# A nanobody against a helical face of a HEPN domain protein

The site on this HEPN domain-containing protein, from the Bacteroidota/Chlorobiota group, posed a problem of mixed chemistry. Aromatic and aliphatic side chains lay among lysines and glutamates on its helices, and the chain ended in an acidic tip. A binder had to cover greasy surface without stranding the charges beside it.

Target sequence: MNEQTRMDYIKYRFEKAYESLNDAKLLAQNKRWNSCVNRLYYAAFYSVIALLLTDNYDGLTHDGTRSQFNLKYIKDGKIDKEFGKLYSKLFDWRQKGDYGDLFDFTEEQVSPLINPTEKLLIEIQKRIIISTEE

Starting nanobody: QVQLQESGGGLVQPGGSLRLSCAASGFTSTIIIMRWYRQAPGEEREFVAFIDVDSGSTNYADSVKGRFTISRDNGKNTLYLQMNSLKPEDTAVYFCVAHLPGFYKSWGQGTQVTVSS

Structure prediction before any mutation:
Amino acid sequence: MNEQTRMDYIKYRFEKAYESLNDAKLLAQNKRWNSCVNRLYYAAFYSVIALLLTDNYDGLTHDGTRSQFNLKYIKDGKIDKEFGKLYSKLFDWRQKGDYGDLFDFTEEQVSPLINPTEKLLIEIQKRIIISTEE
Amino acid sequence: QVQLQESGGGLVQPGGSLRLSCAASGFTSTIIIMRWYRQAPGEEREFVAFIDVDSGSTNYADSVKGRFTISRDNGKNTLYLQMNSLKPEDTAVYFCVAHLPGFYKSWGQGTQVTVSS
Repeated sequence: MNEQTRMDYIKYRFEKAYESLNDAKLLAQNKRWNSCVNRLYYAAFYSVIALLLTDNYDGLTHDGTRSQFNLKYIKDGKIDKEFGKLYSKLFDWRQKGDYGDLFDFTEEQVSPLINPTEKLLIEIQKRIIISTEE
Repeated sequence: QVQLQESGGGLVQPGGSLRLSCAASGFTSTIIIMRWYRQAPGEEREFVAFIDVDSGSTNYADSVKGRFTISRDNGKNTLYLQMNSLKPEDTAVYFCVAHLPGFYKSWGQGTQVTVSS
């Protein structure tokens, strides 16, 4: 895959990430907190998938994506470990919200995750820019 | 949208100094990284330096390390490139670039730097 084609693919992944983040914000406005968590997780997930494409990882599962993100970027401090904690929380909470268990998330739990998730997307974009445009 | 305007280019003798400026206007709070690139005639565009807008972290091409300094004027949204100990191989059009969320970029029009005796 040539570099321009790879960068176009990364951009498409980030379009999905930002769409999911915007959906999360709309769901929060409508007090749909379980759905908001779901969209925050997918915003983070699509951004991490794009980052891992710079390392030639593709076809990863949700667990595989989390493992590679932690191993490649969190463990050695390339991305601040607080973002790793955020990703793991969204990963776990998305599963609780998706499977129709009796757990309902509240505004107090979810609303504080919106801005940090947007910051995660920006930090991942900066990492991609550093690795691909020097 | 973000608009960028470079200034400060010109003719200078080897060993001389110049300070380039890049004034940013528009939605400047969305800028996440700023860079300088340069392009000599017949050559590909070359990375020179970058600055992370939030952290202030910087990086430089090996060819300019120790001679060039990138900085920002907090509150005026102006990017600078202080160029010292200039050499003929630094002759190029210098471009300011702003990186925006979603992988969008804004480019300035460029300013000519010519290093010649």

Residues are numbered sequentially along each chain, without an antibody numbering scheme. All structures and changes in binding described here were computed, and none was measured.

At the start, the binder's CDR1 and CDR2 lay along the target's last helix, from I122 to the terminal E134, while CDR3 gripped Q125 through its backbone and reached target F14 with F103. In each round, a script made replacements in the best design so far, the incumbent.

## Round 1: R35M and P101T

The interface after R35M and P101T was plausibly more stable, and this design became the incumbent. Binder R35 had formed salt bridges with target E133 and E134 and a hydrogen bond to the E133 backbone, whereas methionine simply rested against E133. Threonine at 101, like proline, only grazed target Y18 and Q125. Burying an arginine may have cost more than its salt bridges repaid, but this round could not separate the replacements.

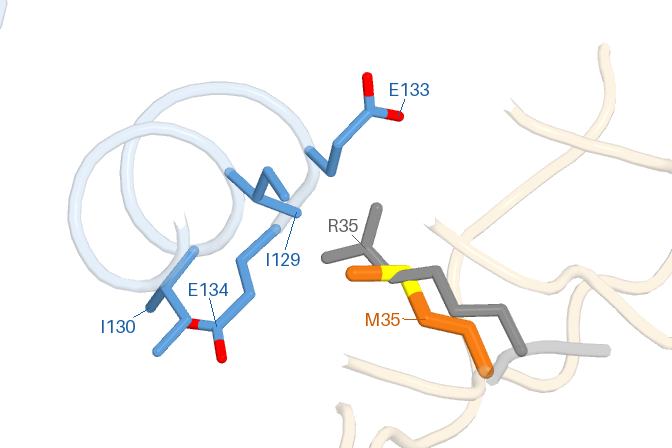
R35M beside target I129, I130, E133 and E134, with the old side chain gray, the new one orange and target residues blue. Here and below, any dashes link polar atoms that lie close in one sampled model; the text goes by what most predictions agree on, which may be fewer bonds.

## Round 2: F50V

With F50V introduced, the predicted affinity held steady, and the incumbent stayed. The CDR2 phenylalanine had lain against target I130 and E134, while valine hardly reached E134. The ring's contact apparently contributed little.

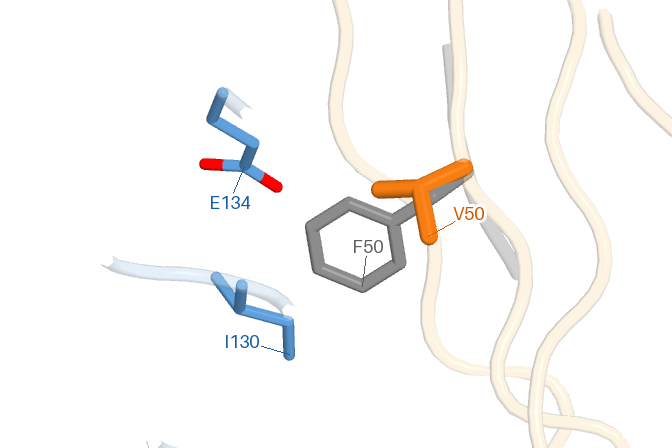
F50V with target I130 and E134.

## Round 3: H99Y

H99Y yielded a looser binder in the model and was dropped. Tyrosine kept the histidine's contacts with target I129 and E133 and added a hydrogen bond to E133. However, binder Y37 lost its bond to the E133 backbone, and F50 lost touch with E134. The larger ring may have displaced the target's tip.

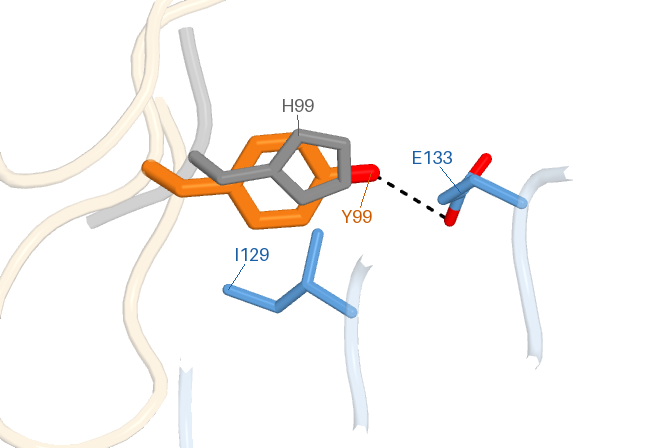
H99Y with target I129 and E133.

## Round 4: I33V

After I33V, the interface was plausibly as stable as before, so isoleucine remained. Valine still met target K126 and I129 but fell short of I130, and binder G102 lost its backbone bond to Q125. The position seemed to tolerate a slightly smaller aliphatic group.

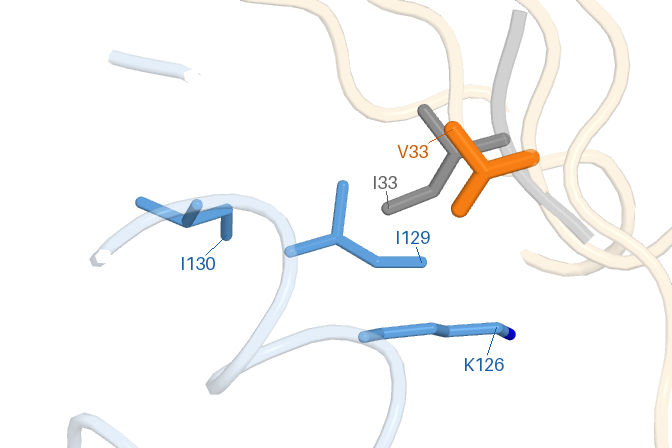
I33V with target K126, I129 and I130.

## Round 5: L100R and G102Y

With L100R and G102Y in place, the computed affinity was about the same, and neither was kept. Arginine preserved the backbone hydrogen bond from position 100 to target Q125, an interaction that needs no particular side chain. Tyrosine gave up the glycine's bond to Q125 but lay against target Y18 and hydrogen-bonded to N22, perhaps an even trade.

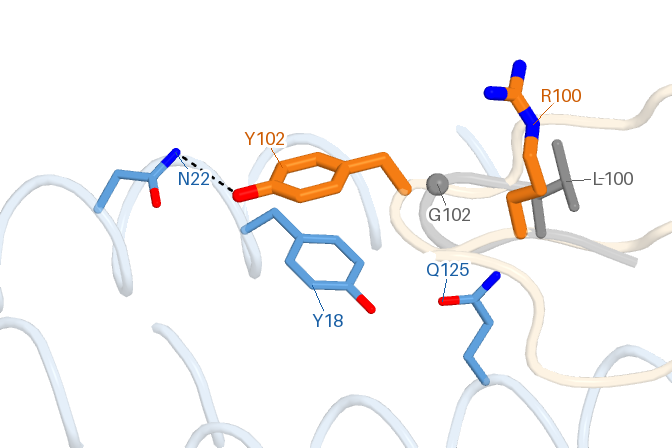
L100R and G102Y with target Y18, N22 and Q125.

## Round 6: I33D and G102H

I33D and G102H together gave a far looser predicted binder and were discarded. The complex could not be modelled reliably, so there were no new contacts to read. Isoleucine had covered target K126, I129 and I130, and glycine had bonded to Q125. A carboxylate against those target isoleucines would be costly to desolvate, though the histidine may also have contributed.

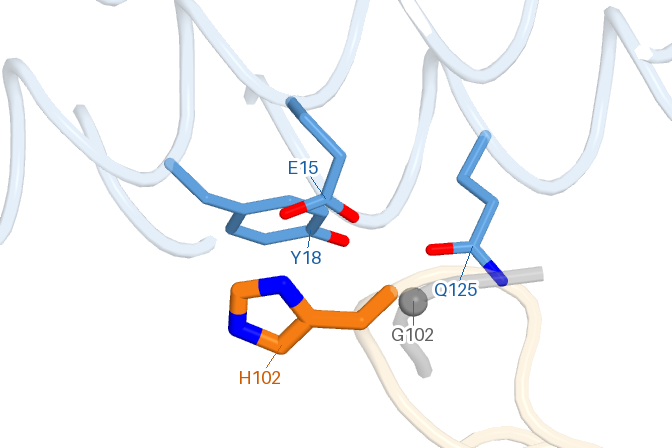
G102H with target E15, Y18 and Q125.

## Round 7: T101F

The interface after T101F was plausibly more stable, making this the new incumbent. Where threonine had only brushed the target, phenylalanine settled among F14, Y18, L21, E118, L121 and I122. These residues form a largely hydrophobic pocket between helices, and burying a ring there was the likely source of the gain. Binder D52 also no longer sat near the like charge of target E123.

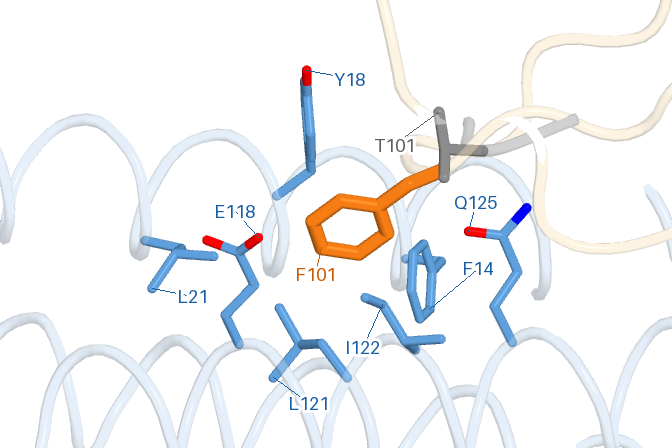
T101F with target F14, Y18, L21, E118, L121, I122 and Q125.

## Round 8: G102I

With G102I introduced, the predicted affinity fell sharply, and glycine stayed. Isoleucine kept the backbone bond to target Q125 and added contacts with E15 and Y18, but binder F101 lost F14, Y18 and L21. Tyrosine had been tolerated here, alongside L100R, before F101 arrived. This suggests that a side chain at 102 now competed with the ring next door.

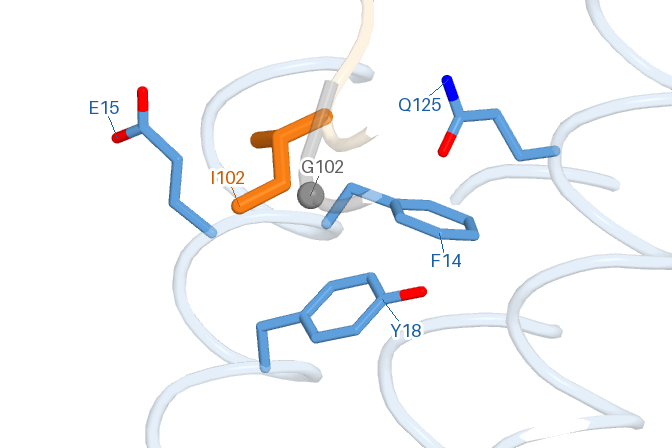
G102I with target F14, E15, Y18 and Q125.

## Round 9: H99Y and F101V

Combining H99Y with F101V yielded a much looser binder in the model, and both were rejected. Tyrosine again hydrogen-bonded to target E133, while valine retained only Y18 and I122 of the pocket. H99Y alone had been less damaging in an earlier design, so the underfilled pocket probably added to the loss.

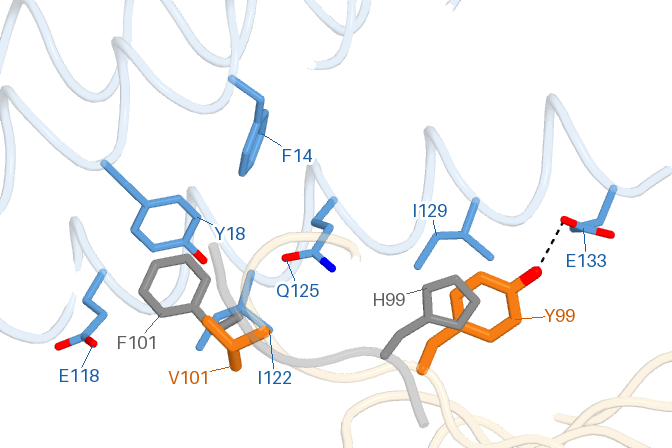
H99Y and F101V with target F14, Y18, E118, I122, Q125, I129 and E133.

## Round 10: D52Y

After D52Y, the interface was plausibly less stable, and the incumbent stood. Aspartate had made a salt bridge with target K126. Tyrosine lay against K126 and I130 but could not pair with the charge, and binder N59 lost its hydrogen bond to E134. The added surface apparently did not repay those polar interactions.

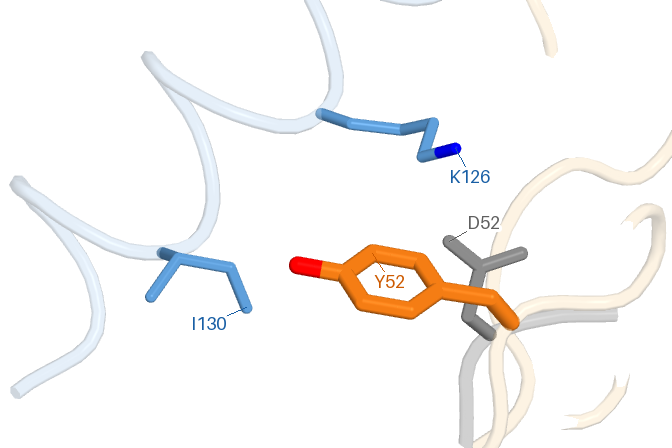
D52Y with target K126 and I130.

## Round 11: Y104K

With Y104K introduced, the predicted affinity rose, and the lysine was carried forward. Tyrosine had skimmed target Y18, and lysine came only marginally near Q125, while binder M35 loosened its contact with E133. These contacts did not explain the improvement.

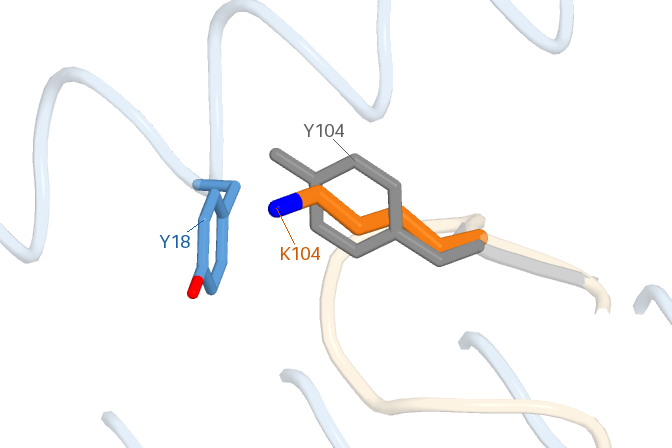
Y104K with target Y18.

## Round 12: I33Y and F50I

I33Y with F50I produced a far looser modelled binder and was set aside. Tyrosine still met target K126 and I129, but isoleucine at 50 made no lasting contact. Binder Y37 lost its hydrogen bonds to E133, and D52 no longer lay snugly against K126. Since valine had been tolerated at 50, crowding at 33 was the likelier cause, although neither replacement was tested alone.

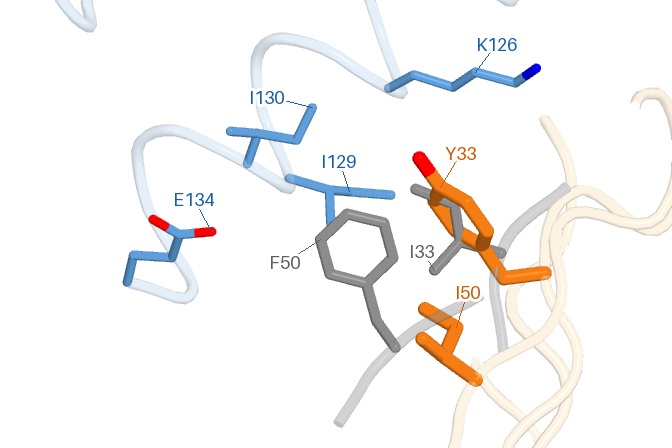
I33Y and F50I with target K126, I129, I130 and E134.

## Round 13: M35R

The interface after M35R was plausibly less stable, so methionine remained. It had been only lightly in touch with target I129 and E133. The restored arginine bonded to the E133 backbone without recovering its salt bridges, while binder Y37 lost its bonds to E133 and N59 its bond to E134. Arginine seemed to disrupt its neighbours' hold on the tip, supporting a contribution from R35M in round 1.

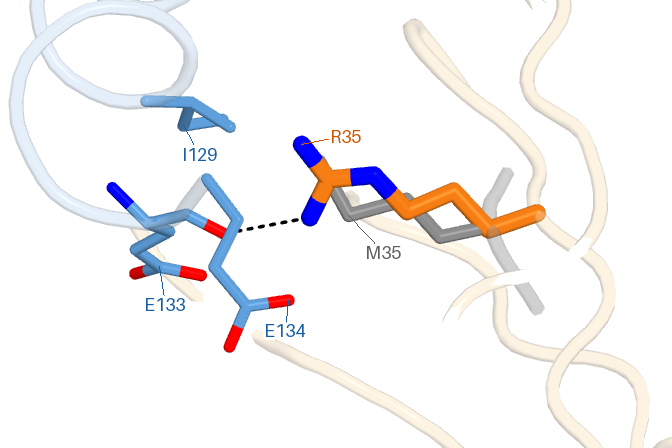
M35R with target I129, E133 and E134.

## Round 14: F101P and K104Y

With F101P and K104Y, both returns to starting residues, the computed affinity fell steeply, and the incumbent was retained. Proline left the pocket empty, only grazing target Y18 and Q125, and tyrosine found no stable partner. Binder F103 also lost a backbone bond to Q125. The vacated pocket was the obvious structural loss, but both reversions undid earlier gains.

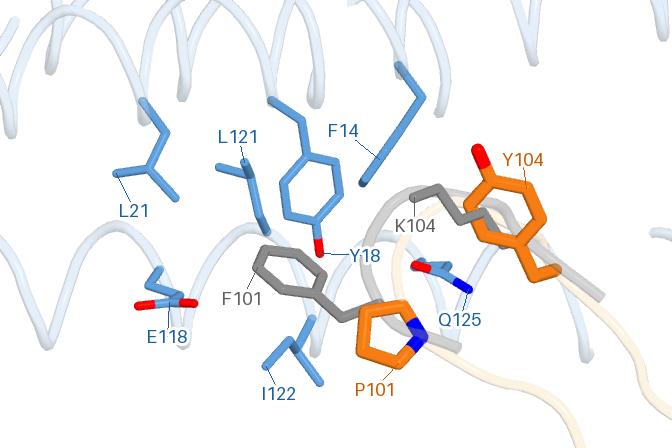
F101P and K104Y with target F14, Y18, L21, E118, L121, I122 and Q125.

## Round 15: F50H

F50H yielded a tighter predicted binder, which became the incumbent. Histidine kept the phenylalanine's contacts with target I130 and E134 and added a hydrogen bond to E134. Taken with the neutral result for valine, this suggested that a polar partner for the glutamate mattered more than hydrophobic bulk.

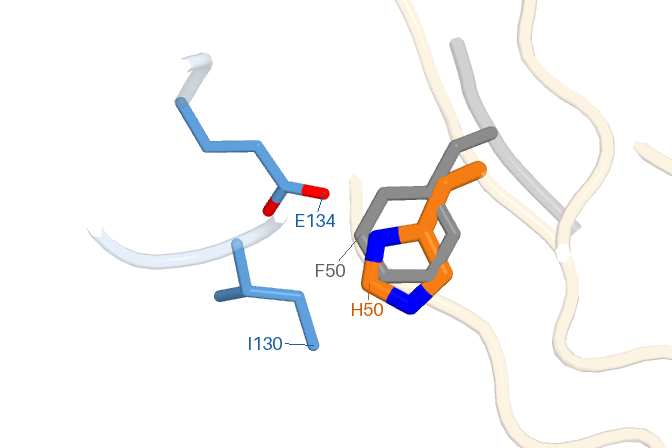
F50H with target I130 and E134.

## Round 16: H50F and F101P

After H50F and F101P, the interface was plausibly far less stable, and neither was adopted. Phenylalanine at 50 touched only target I130, giving up E134, and proline again vacated the pocket. Binder H99 lost a hydrogen bond to E133, and F103 its backbone bond to Q125. Both ends of the interface suffered, so the loss could not be assigned to one replacement.

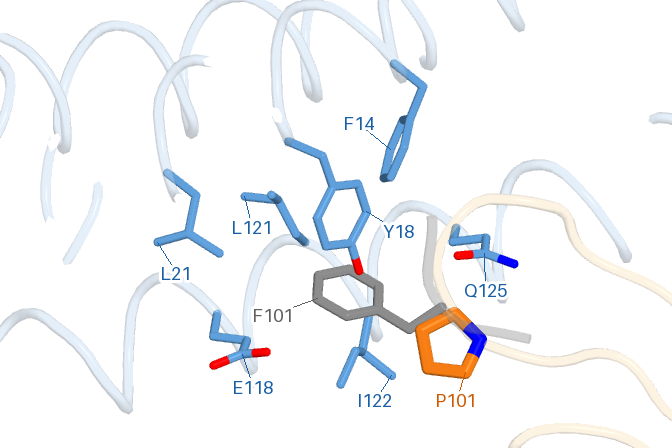
F101P with target F14, Y18, L21, E118, L121, I122 and Q125.

## Round 17: I32Y

With I32Y introduced, the predicted affinity dropped a long way, and isoleucine stayed. It had fitted against target I122, Q125 and K126, and tyrosine kept I122 and K126 but lost Q125. Binder F101 also slipped off F14 and L21, and H99 lost its bond to E133. The bulkier ring probably shifted how the binder sat on the helix.

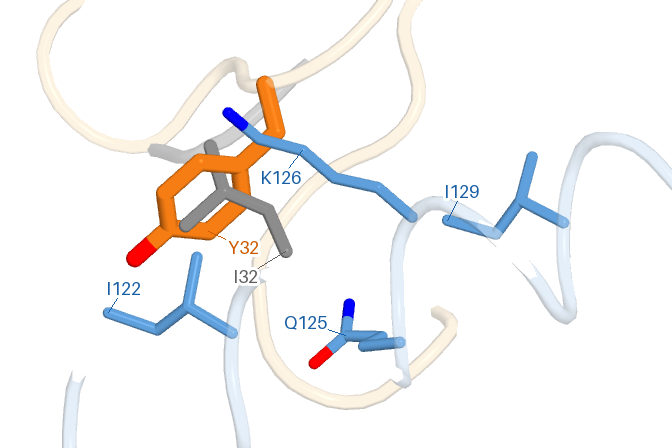
I32Y with target I122, Q125, K126 and I129.

## Round 18: G102K

G102K gave a looser binder in the model and was not kept. Lysine preserved the backbone bond to target Q125 and leaned on Y18, while binder F101 lost F14 and Y18, and H99 its bond to E133. As with isoleucine, the new side chain appeared to gain contact at the expense of F101.

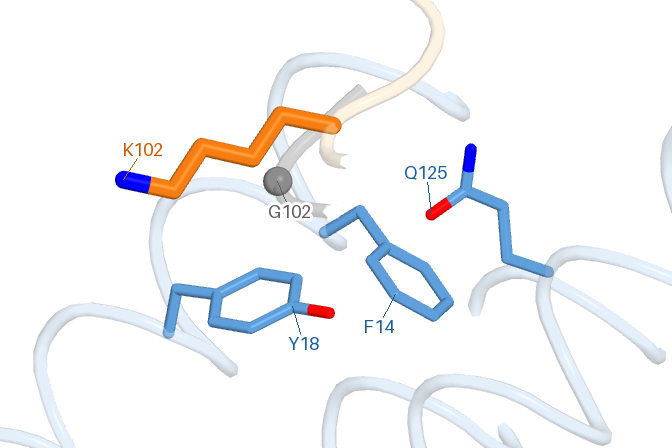
G102K with target F14, Y18 and Q125.

## The resulting design

The best design was that of round 15, carrying R35M, F50H, P101F and Y104K relative to the start. Its interface was modelled with confidence, and it was predicted to bind far better than the starting nanobody.

Final nanobody: QVQLQESGGGLVQPGGSLRLSCAASGFTSTIIIMMWYRQAPGEEREFVAHIDVDSGSTNYADSVKGRFTISRDNGKNTLYLQMNSLKPEDTAVYFCVAHLFGFKKSWGQGTQVTVSS

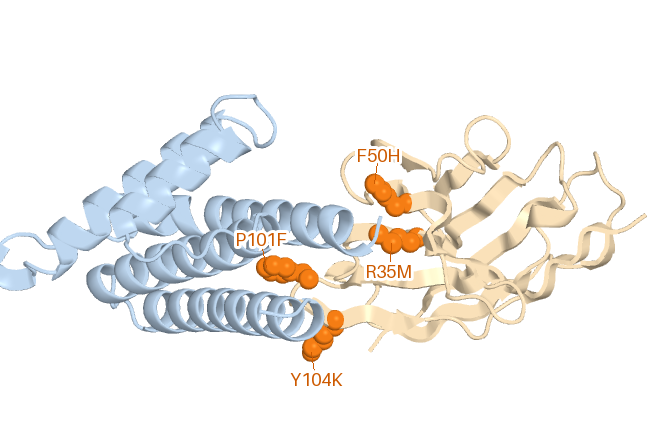
The whole final complex, with the target pale blue, the binder pale orange and side chains that differ from the start as orange spheres.

## What this target wants from a binder

The predictions favored a large hydrophobic ring at binder position 101, filling the pocket lined by target F14, Y18, L21, L121 and I122. With that ring present, they favored glycine at 102. F103 covered adjoining target surface, and the CDR3 backbone held target Q125.

Along the last helix, they favored aliphatic side chains at binder 32 and 33, and aspartate at 52, which joined D54 in pairing with target K126. At the acidic tip, they favored methionine over arginine at 35 and histidines at 50 and 99, within a polar network that included binder Y37, N59 and K105. Lysine was preferred to tyrosine at 104, for reasons that remained unclear.

The predictions argued against small residues at 101, against tyrosine at 32, 52 or 99, and, less certainly, against charge or bulk at 33. A new contact tended to be a poor bargain when it pulled F101 from its pocket or broke the hydrogen bonds to target E133 and E134.